Substitutions in a nanobody against Thioalkalivibrio glutaredoxin

Target, glutaredoxin from Thioalkalivibrio sp.: MRFQVYLTQFCPYCQLARELLDRLGYEYQAIHVELEPHERRVMEERSGRTSVPQIFLDDTHIGGYDDLAALHRSGGLSRLVDAARGPEA

Starting binder, a 125-residue nanobody (VHH): EVQLLESGGGLVQPGGSLRLSCAASGRTSSIHMMGWFRQAPGKGREFVATIRWSGGNTYYGDSVKGRFTISRDNSKNTAYLQMNSLRAEDTAVYYCAASDLPVGTTRLSALYDYWGQGTQVTVSS

This is the structural model for those sequences.
């Protein structure tokens, strides 16, 4: 299970997303799209969106910061994490 | 509580098309995502497609990408699955599922709390 955050260096909503994941103790891979044009293309294909941040847990698309925050407030982020861990292997 | 009713299944020849419908009723304002899963005889349940209710973001299983299209009509609380270029391996019971979890899209069946009874799709010559 891995969070991925597509982001740019000077992006306030990207910073808010990283801070939320950090506060909750979730590790994530930061994918900088300003330096990697192919990563921007991958983000757009996976999310159907052109804006940053875009946040994934494995192949589940959460959305941008507002989506991540809403999911967290509903208790749904912990439910998603539990489902993504799956049955104990 | 949300109730889901699938329709549009049937018998079709290979290469043909079908359109499935899933009508939602009950507390439909809580729906954030609707999708389709399928189960062939002797196999496990397979993710087919899902659509985020707001914004219309879609996600498809690899076996149907490019052939199937999921869409929605929020005014009718209905999701559709347009199935083109049908093959024998598409034969299955197709289940509509819905989630009130505010996530963009997911293939994880555990996150769908509401399920229809299924509609049979048979692709045979």
């Amino acid at each position: 299970m891995r969070f991925q955050v597509y982001l740019t260096q000077f992006c306030p909503y990207c910073q808010l997303a990283r801070e939320l994941l950090d506060r909750l103790g979730y590790e994530y891979q930061a994918i900088h799209v300003e330096l990697e044009p192919h990563e921007r293309r991958v983000m757009e294909e996976r999310s159907g969106r052109t804006s940053v941040p875009q946040i994934f847990l494995d192949d589940t698309h959460i959305g941008g910061y507002d989506d991540l925050a809403a999911l967290h407030r509903s208790g749904g982020l912990s439910r998603l994490v539990d489902a993504a861990r799956g049955p104990e292997a | 509580e949300v109730q889901l009713l699938e329709s549009g299944g049937g018998l079709v020849q290979p290469g043909g098309s079908l359109r499935l419908s899933c009508a939602a009723s009950g507390r439909t304002s809580s729906i954030h995502m609707m999708g389709w899963f399928r189960q062939a005889p002797g196999k496990g349940r397979e993710f087919v497609a899902t659509i985020r209710w707001s914004g219309g973001n879609t996600y498809y299983g690899d076996s149907v990408k490019g052939r199937f299209t999921i869409s929605r009509d929020n005014s009718k609380n209905t999701a559709y699955l347009q199935m083109n270029s049908l093959r024998a391996e598409d034969t299955a019971v197709y289940y509509c599922a819905a989630s009130d979890l505010p996530v963009g899209t997911t293939r994880l069946s555990a996150l769908y709390d509401y399920w229809g009874q299924g509609t049979q799709v048979t692709v045979s010559s």

The site combined a target strand, Thr60 to Gly63, with a helical surface carrying Leu71, Gly76, Arg79, Leu80, Ala83 and Ala84. The binder engaged it mainly through CDR3. Binder Gly104 and Thr105 formed backbone hydrogen bonds with the strand, while Leu101, Pro102, Val103, Leu108 and Leu111 lay against the helical surface. Salt bridges joined binder Arg52, Arg107 and Asp113 to target Asp67, Asp59 and Arg79, respectively.

All structures and outcomes here were computed, and none was measured. Residues are numbered sequentially along each chain, not by an antibody scheme. Each variant was built on and compared with the parent, the best design at that point.

1. With Thr106Tyr and Leu108Ser, the variant was predicted to be a weaker binder than the parent. Binder Thr106 had packed against and hydrogen-bonded to target Thr60, and binder Leu108 had rested on target Ala84. The variant could not be placed reliably, so its contacts were unknown. A bulky ring may have fitted poorly beside Thr60, or serine may have offered too little nonpolar surface, but the effects could not be separated. The starting design remained the parent.

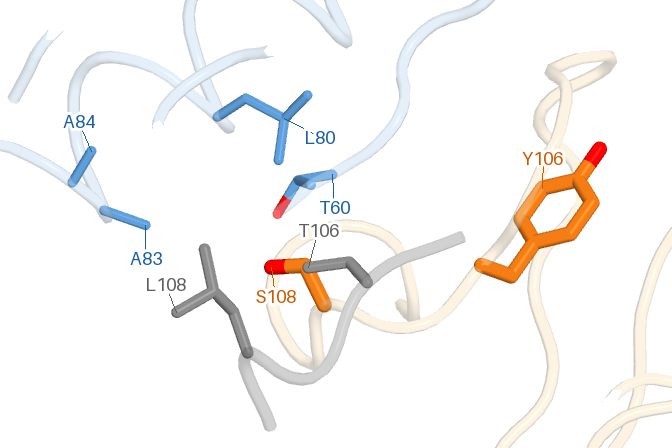
Thr106Tyr and Leu108Ser near target Thr60, Leu80, Ala83 and Ala84, with old side chains gray, new ones orange and target residues blue. Only one of the repeated predictions is pictured each time, with dashes for its possible hydrogen bonds; the text follows the consensus of the predictions, so the two can differ.

2. For Gly104Tyr, the model expected binding to rise sharply. Glycine had offered only backbone hydrogen bonds, to target His61 and Ile62. Tyrosine kept the bond to His61 and packed against target Arg49, His61 and Gly63, so the gain probably came from a broad, flat ring covering surface that glycine left bare. Elsewhere, binder Arg52 no longer sat near the like-charged target Arg49, binder Tyr59 reached target Asp59, and binder Arg107 lost its salt bridge. This variant became the parent.

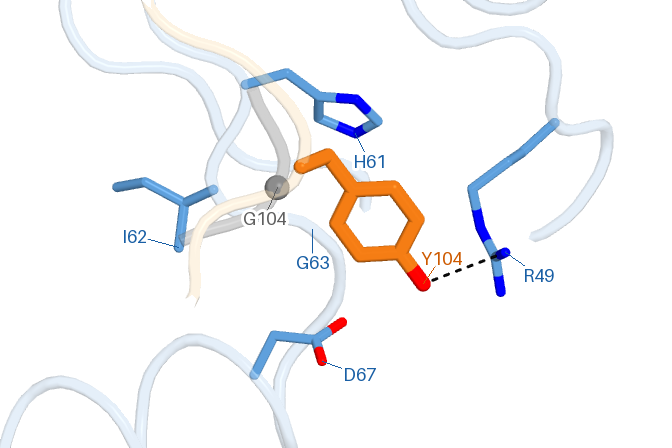
Gly104Tyr beside target Arg49, His61, Ile62, Gly63 and Asp67.

3. Here Tyr104Leu and Leu111Val greatly lowered predicted binding. Binder Leu104 kept the backbone bond and lay along target His61, Ile62 and Gly63, but no longer met target Arg49. Binder Leu111 had packed against target Arg79, Leu80 and Ala83, which the shorter valine only grazed. Either loss could have mattered, and new contacts from binder Leu101 to Arg79 and Leu80 evidently did not compensate. The parent was kept.

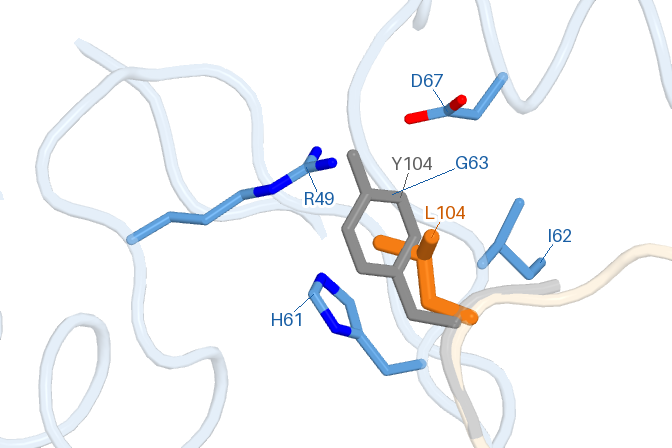
Tyr104Leu with target Arg49, His61, Ile62 and Gly63.

4. Edited by Tyr104Phe and Leu108Gly, the binder was expected to bind much less strongly. No dependable model of the complex emerged. Phenylalanine removed only the hydroxyl from the binder's ring, whereas glycine removed the whole side chain that had covered target Ala83 and Ala84 and may have loosened the loop. Leu108Gly was chemically the more drastic change, although this pair did not isolate it. The variant was dropped.

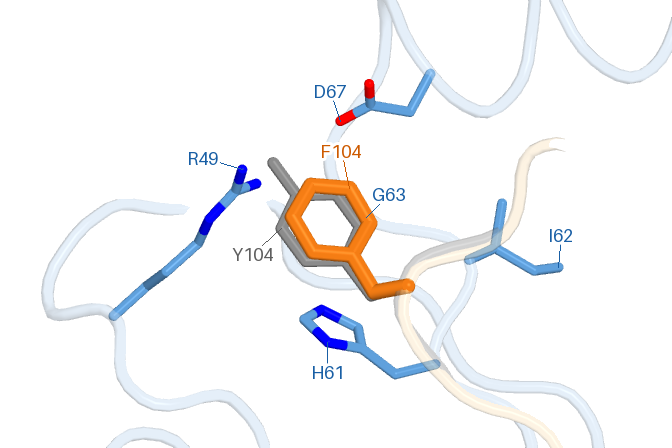
Tyr104Phe with target Arg49, His61, Gly63 and Asp67.

5. Tyr59Met and Asp100Ser on the binder left computed binding about level with the parent. Binder Tyr59, in CDR2, had leaned on target Asp59, and methionine made only glancing contact there. Binder Asp100 had formed a salt bridge with target Arg79, while serine found no lasting partner. Binder Arg107 regained its bridge to target Asp59. The lost contacts were apparently either minor or offset, and the parent stayed.

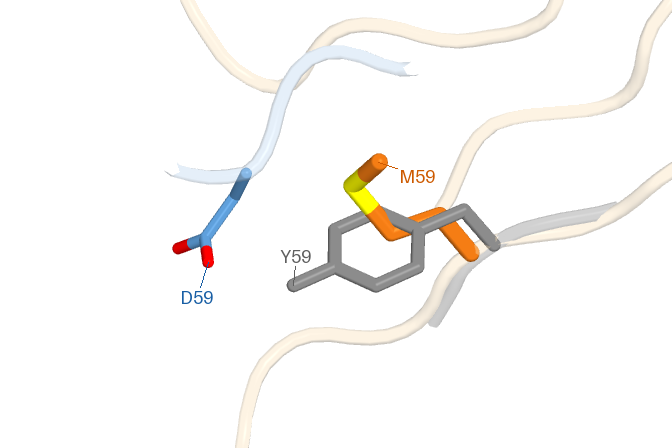
Binder Tyr59Met next to target Asp59.

6. With Leu108Phe, the variant was predicted to be a weaker binder. Leucine had covered target Ala83 and Ala84, and phenylalanine reached target Leu80 and Glu88 as well. Binder Arg107 gained polar contacts with target Asp59 and Glu88, while binder Leu111 lost its backbone hydrogen bond to target Arg79. The ring may have shifted neighbouring parts of the loop, so that touching more of the target did not mean a better fit. Leu108 was retained.

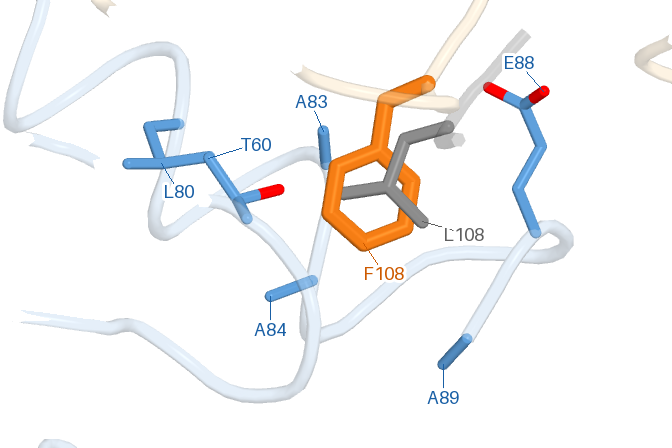
Leu108Phe among target Leu80, Ala83, Ala84 and Glu88.

7. For Tyr104Leu, the model expected binding to fall steeply. As in variant 3, leucine held on to the target strand but gave up the packing against target Arg49. Binder Arg52 again came close to that positive charge, and binder Leu111 lost its backbone bond to target Arg79. This substitution was thus enough for a large predicted loss without Leu111Val. Hydrophobicity alone seemed insufficient at binder position 104, where the reach and flat face of a ring probably mattered. The parent was unchanged.

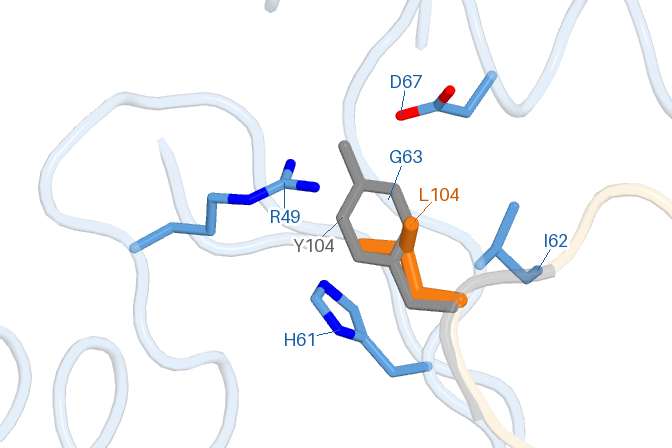
Tyr104Leu beside target Arg49, Asp67 and residues His61 to Gly63.

8. Here Thr106Ser and Leu111Asp sharply lowered predicted binding. The variant's position on the target was too uncertain to assign contacts. Serine kept a hydroxyl but lacked the methyl group of the threonine that had packed against target Thr60. Aspartate put a charge where binder Leu111 had met target Arg79, Leu80 and Ala83. Burying a carboxylate on that largely nonpolar patch would plausibly be costly even near an arginine, though neither change was tested alone. Both were discarded.

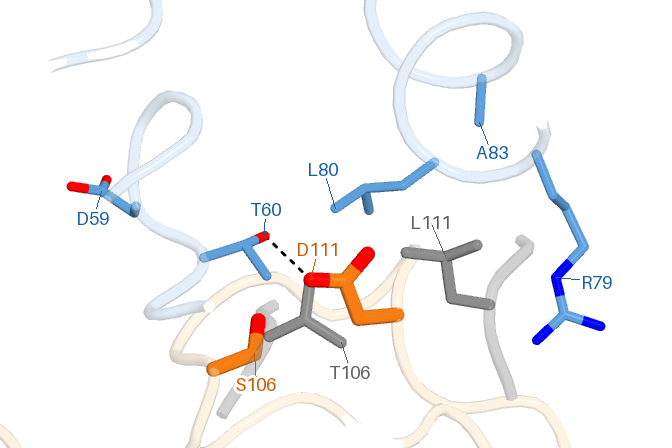
Thr106Ser and Leu111Asp with target Thr60, Arg79, Leu80 and Ala83.

9. Edited by Tyr104Gln and Leu108Met, the binder was expected to bind less strongly. Binder Gln104 packed against target His61 and Gly63 and added hydrogen bonds to target Arg49 and the backbone of Ile62. Binder Met108 covered the same alanines as leucine had. However, binder Val103 lost contact with Ile62, and binder Arg52 again approached Arg49. The new hydrogen bonds may have been a poor exchange for aromatic packing, although methionine could also have contributed. The parent was kept.

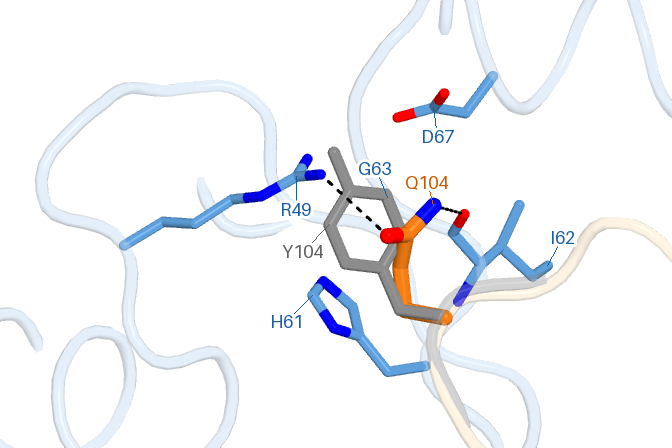
Tyr104Gln with target Arg49, His61, Ile62 and Gly63.

10. Met33Val and Tyr112Ala on the binder sent computed binding far below the parent's. Binder Met33, in CDR1, had made no consistent target contact, and binder Tyr112 had only brushed target Arg79. The variant gave no trustworthy bound structure, and direct contacts did not explain the loss. One or both residues may have supported the shape of CDR3 from within the nanobody. The variant was set aside.

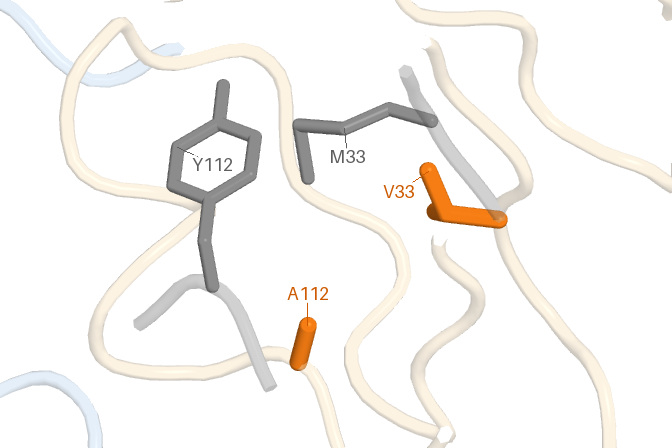
Met33Val and Tyr112Ala, with no target residue near enough to be drawn.

11. With Thr105Asp, the variant was predicted to be a much weaker binder. Both residues made the same backbone hydrogen bond to target His61. Binder Tyr59 lost its contact with target Asp59, and binder Tyr104 gained one with target Asp67, changes that hardly accounted for so large a drop. Aspartate may have been repelled by the nearby target Asp59, or may have suited an extended backbone less well than β-branched threonine. Thr105 stayed.

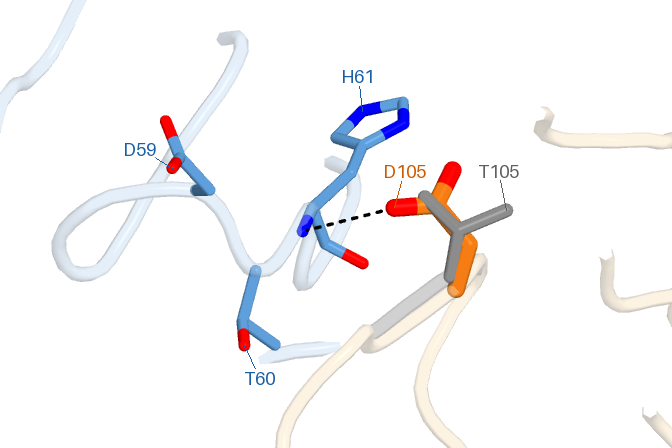
Thr105Asp alongside target Asp59, Thr60 and His61.

12. For Asp100Asn and Leu101Ile, the model expected binding to rise. Neutral Asn100 gave up the binder's salt bridge from that position to target Arg79, and binder Ile101 sat against target Leu71 and Gly76 just as leucine had. The backbone bond from binder Leu111 to Arg79 also disappeared, so the contacts did not explain the gain. Isoleucine might have stiffened the loop or fitted more closely, but neither substitution could be credited alone. Both were carried forward in the new parent.

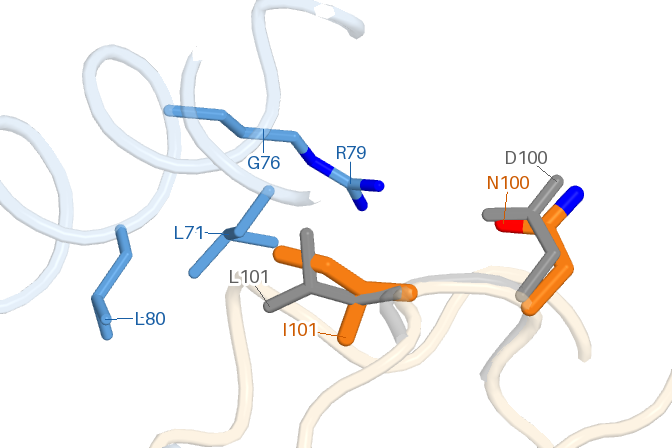
Asp100Asn and Leu101Ile near target Leu71, Gly76, Arg79 and Leu80.

13. Here Val103Tyr and Thr106His greatly lowered predicted binding. Binder Val103 had nestled among target Thr60, Ile62 and Leu71, between strand and helix, and binder Thr106 had hydrogen-bonded to Thr60. The variant had no reliable placement. Putting rings in place of both compact side chains may have crowded the region around Thr60 and disturbed the adjacent backbone pairing. Neither substitution was kept.

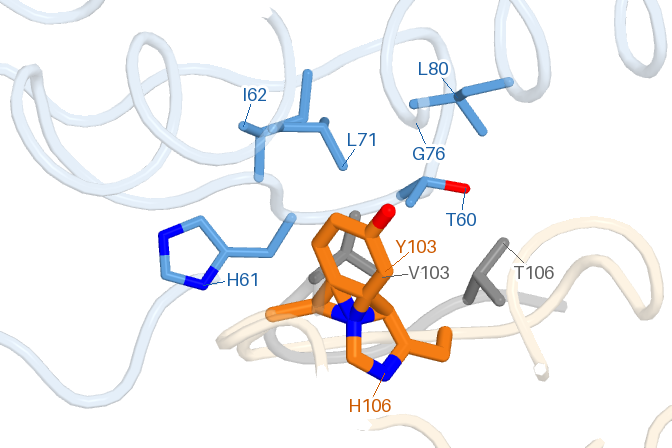
Val103Tyr and Thr106His with target Thr60, Ile62, Leu71 and Leu80.

14. Edited by Tyr104Lys and Asp113Phe, the binder was expected to bind far less strongly. In this parent, binder Tyr104 had hydrogen-bonded to target Arg49 and packed against it and target His61, Gly63 and Asp67. Binder Asp113 had paired with target Arg79. The new contacts could not be established, but lysine would bring a positive charge toward Arg49 and phenylalanine could form no salt bridge. Either might have caused the loss, and the parent remained.

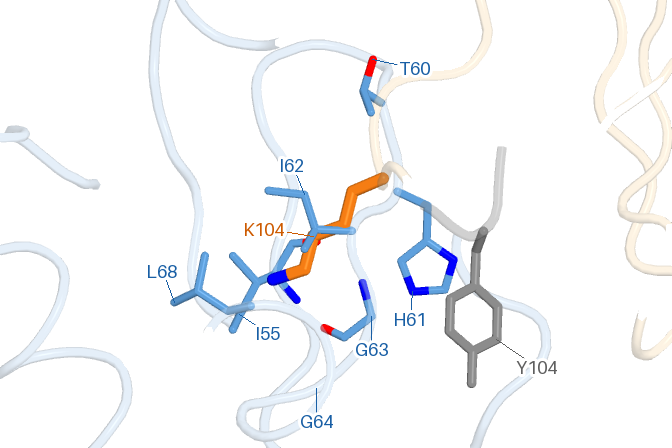
Tyr104Lys, with the variant laid onto the parent's pose, near target Thr60, His61, Ile62 and Gly63.

15. Met33Val and Tyr104Phe on the binder moved computed binding above the parent's. Binder Val33, like methionine, made no stable target contact. Binder Phe104 lost the hydrogen bond to target Arg49 but kept the ring's packing and the backbone bond, and also met target Ile62, which binder Val103 released. Binder Ser109 gained hydrogen bonds to target Glu88, and binder Leu111 recovered its bond to target Arg79. The gain could not be assigned to either substitution, but the hydroxyl appeared dispensable. The result also pointed to Leu108Gly and Tyr112Ala as the likelier causes of the losses in variants 4 and 10. This variant became the parent.

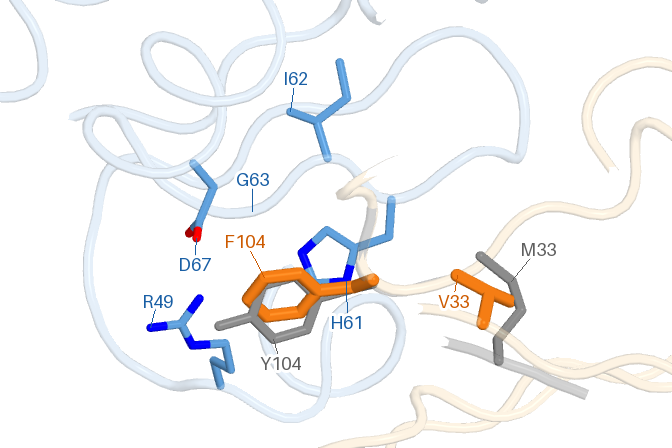
Met33Val and Tyr104Phe, shown with target Arg49, His61, Ile62, Gly63 and Asp67.

16. With Pro102Met and Val103Leu, the variant was predicted to be about as effective a binder as the parent. Binder Met102 kept proline's contact with target Leu71 and added target Ala70. Binder Leu103 kept target Thr60 and Leu71 and extended to Ile62 and Leu80. This stretch seemed to accept somewhat larger, flexible nonpolar side chains without net benefit, and the parent was retained.

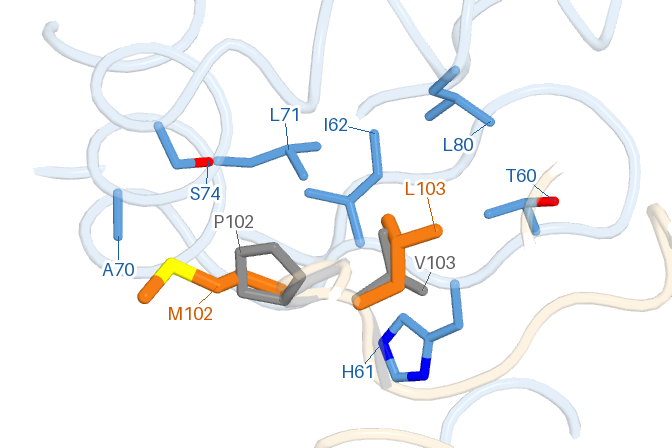
Pro102Met and Val103Leu with target Thr60, Ile62, Ala70, Leu71 and Leu80.

The best design overall was variant 15, which carried Met33Val, Asp100Asn, Leu101Ile and Gly104Phe relative to the start. Its interface was modelled with confidence, and it was predicted to bind far more strongly than the starting nanobody.

Final sequence: EVQLLESGGGLVQPGGSLRLSCAASGRTSSIHVMGWFRQAPGKGREFVATIRWSGGNTYYGDSVKGRFTISRDNSKNTAYLQMNSLRAEDTAVYYCAASNIPVFTTRLSALYDYWGQGTQVTVSS

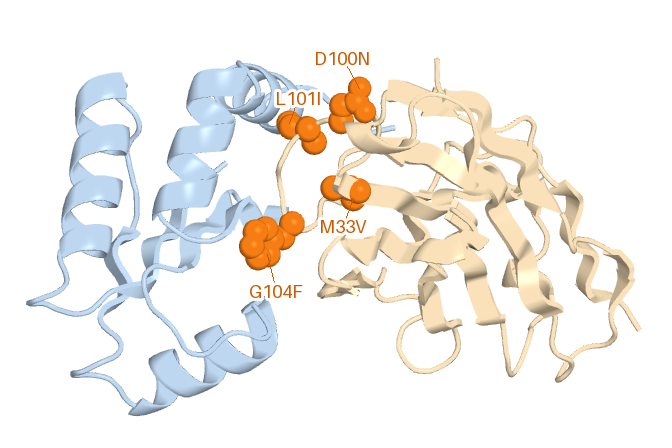
The whole final complex, with the target pale blue, the binder pale orange and side chains that differ from the start as orange spheres.

The predictions favored a CDR3 that paired its backbone with target His61 through binder positions 104 and 105 while covering the neighbouring helical surface with aliphatic side chains. The clearest preference was for an aromatic ring at binder position 104, phenylalanine or tyrosine, lying against target Arg49, His61 and Gly63. Around it, the favored binder had threonines at 105 and 106, modest nonpolar residues at 101 to 103 against target Leu71, and leucines at 108 and 111 over target Leu80, Ala83 and Ala84. It kept the salt bridge from binder Asp113 to target Arg79, whereas the one from binder Asp100 was expendable.

Single substitutions argued against glycine or leucine at binder position 104, aspartate at 105 and phenylalanine at 108. With less certainty, because they came in pairs, the predictions also disfavored glutamine or lysine at 104, rings at 103 and 106, small or charged replacements for Leu108 and Leu111, and removal of the Tyr112 ring, even though it lay at the very edge of the interface.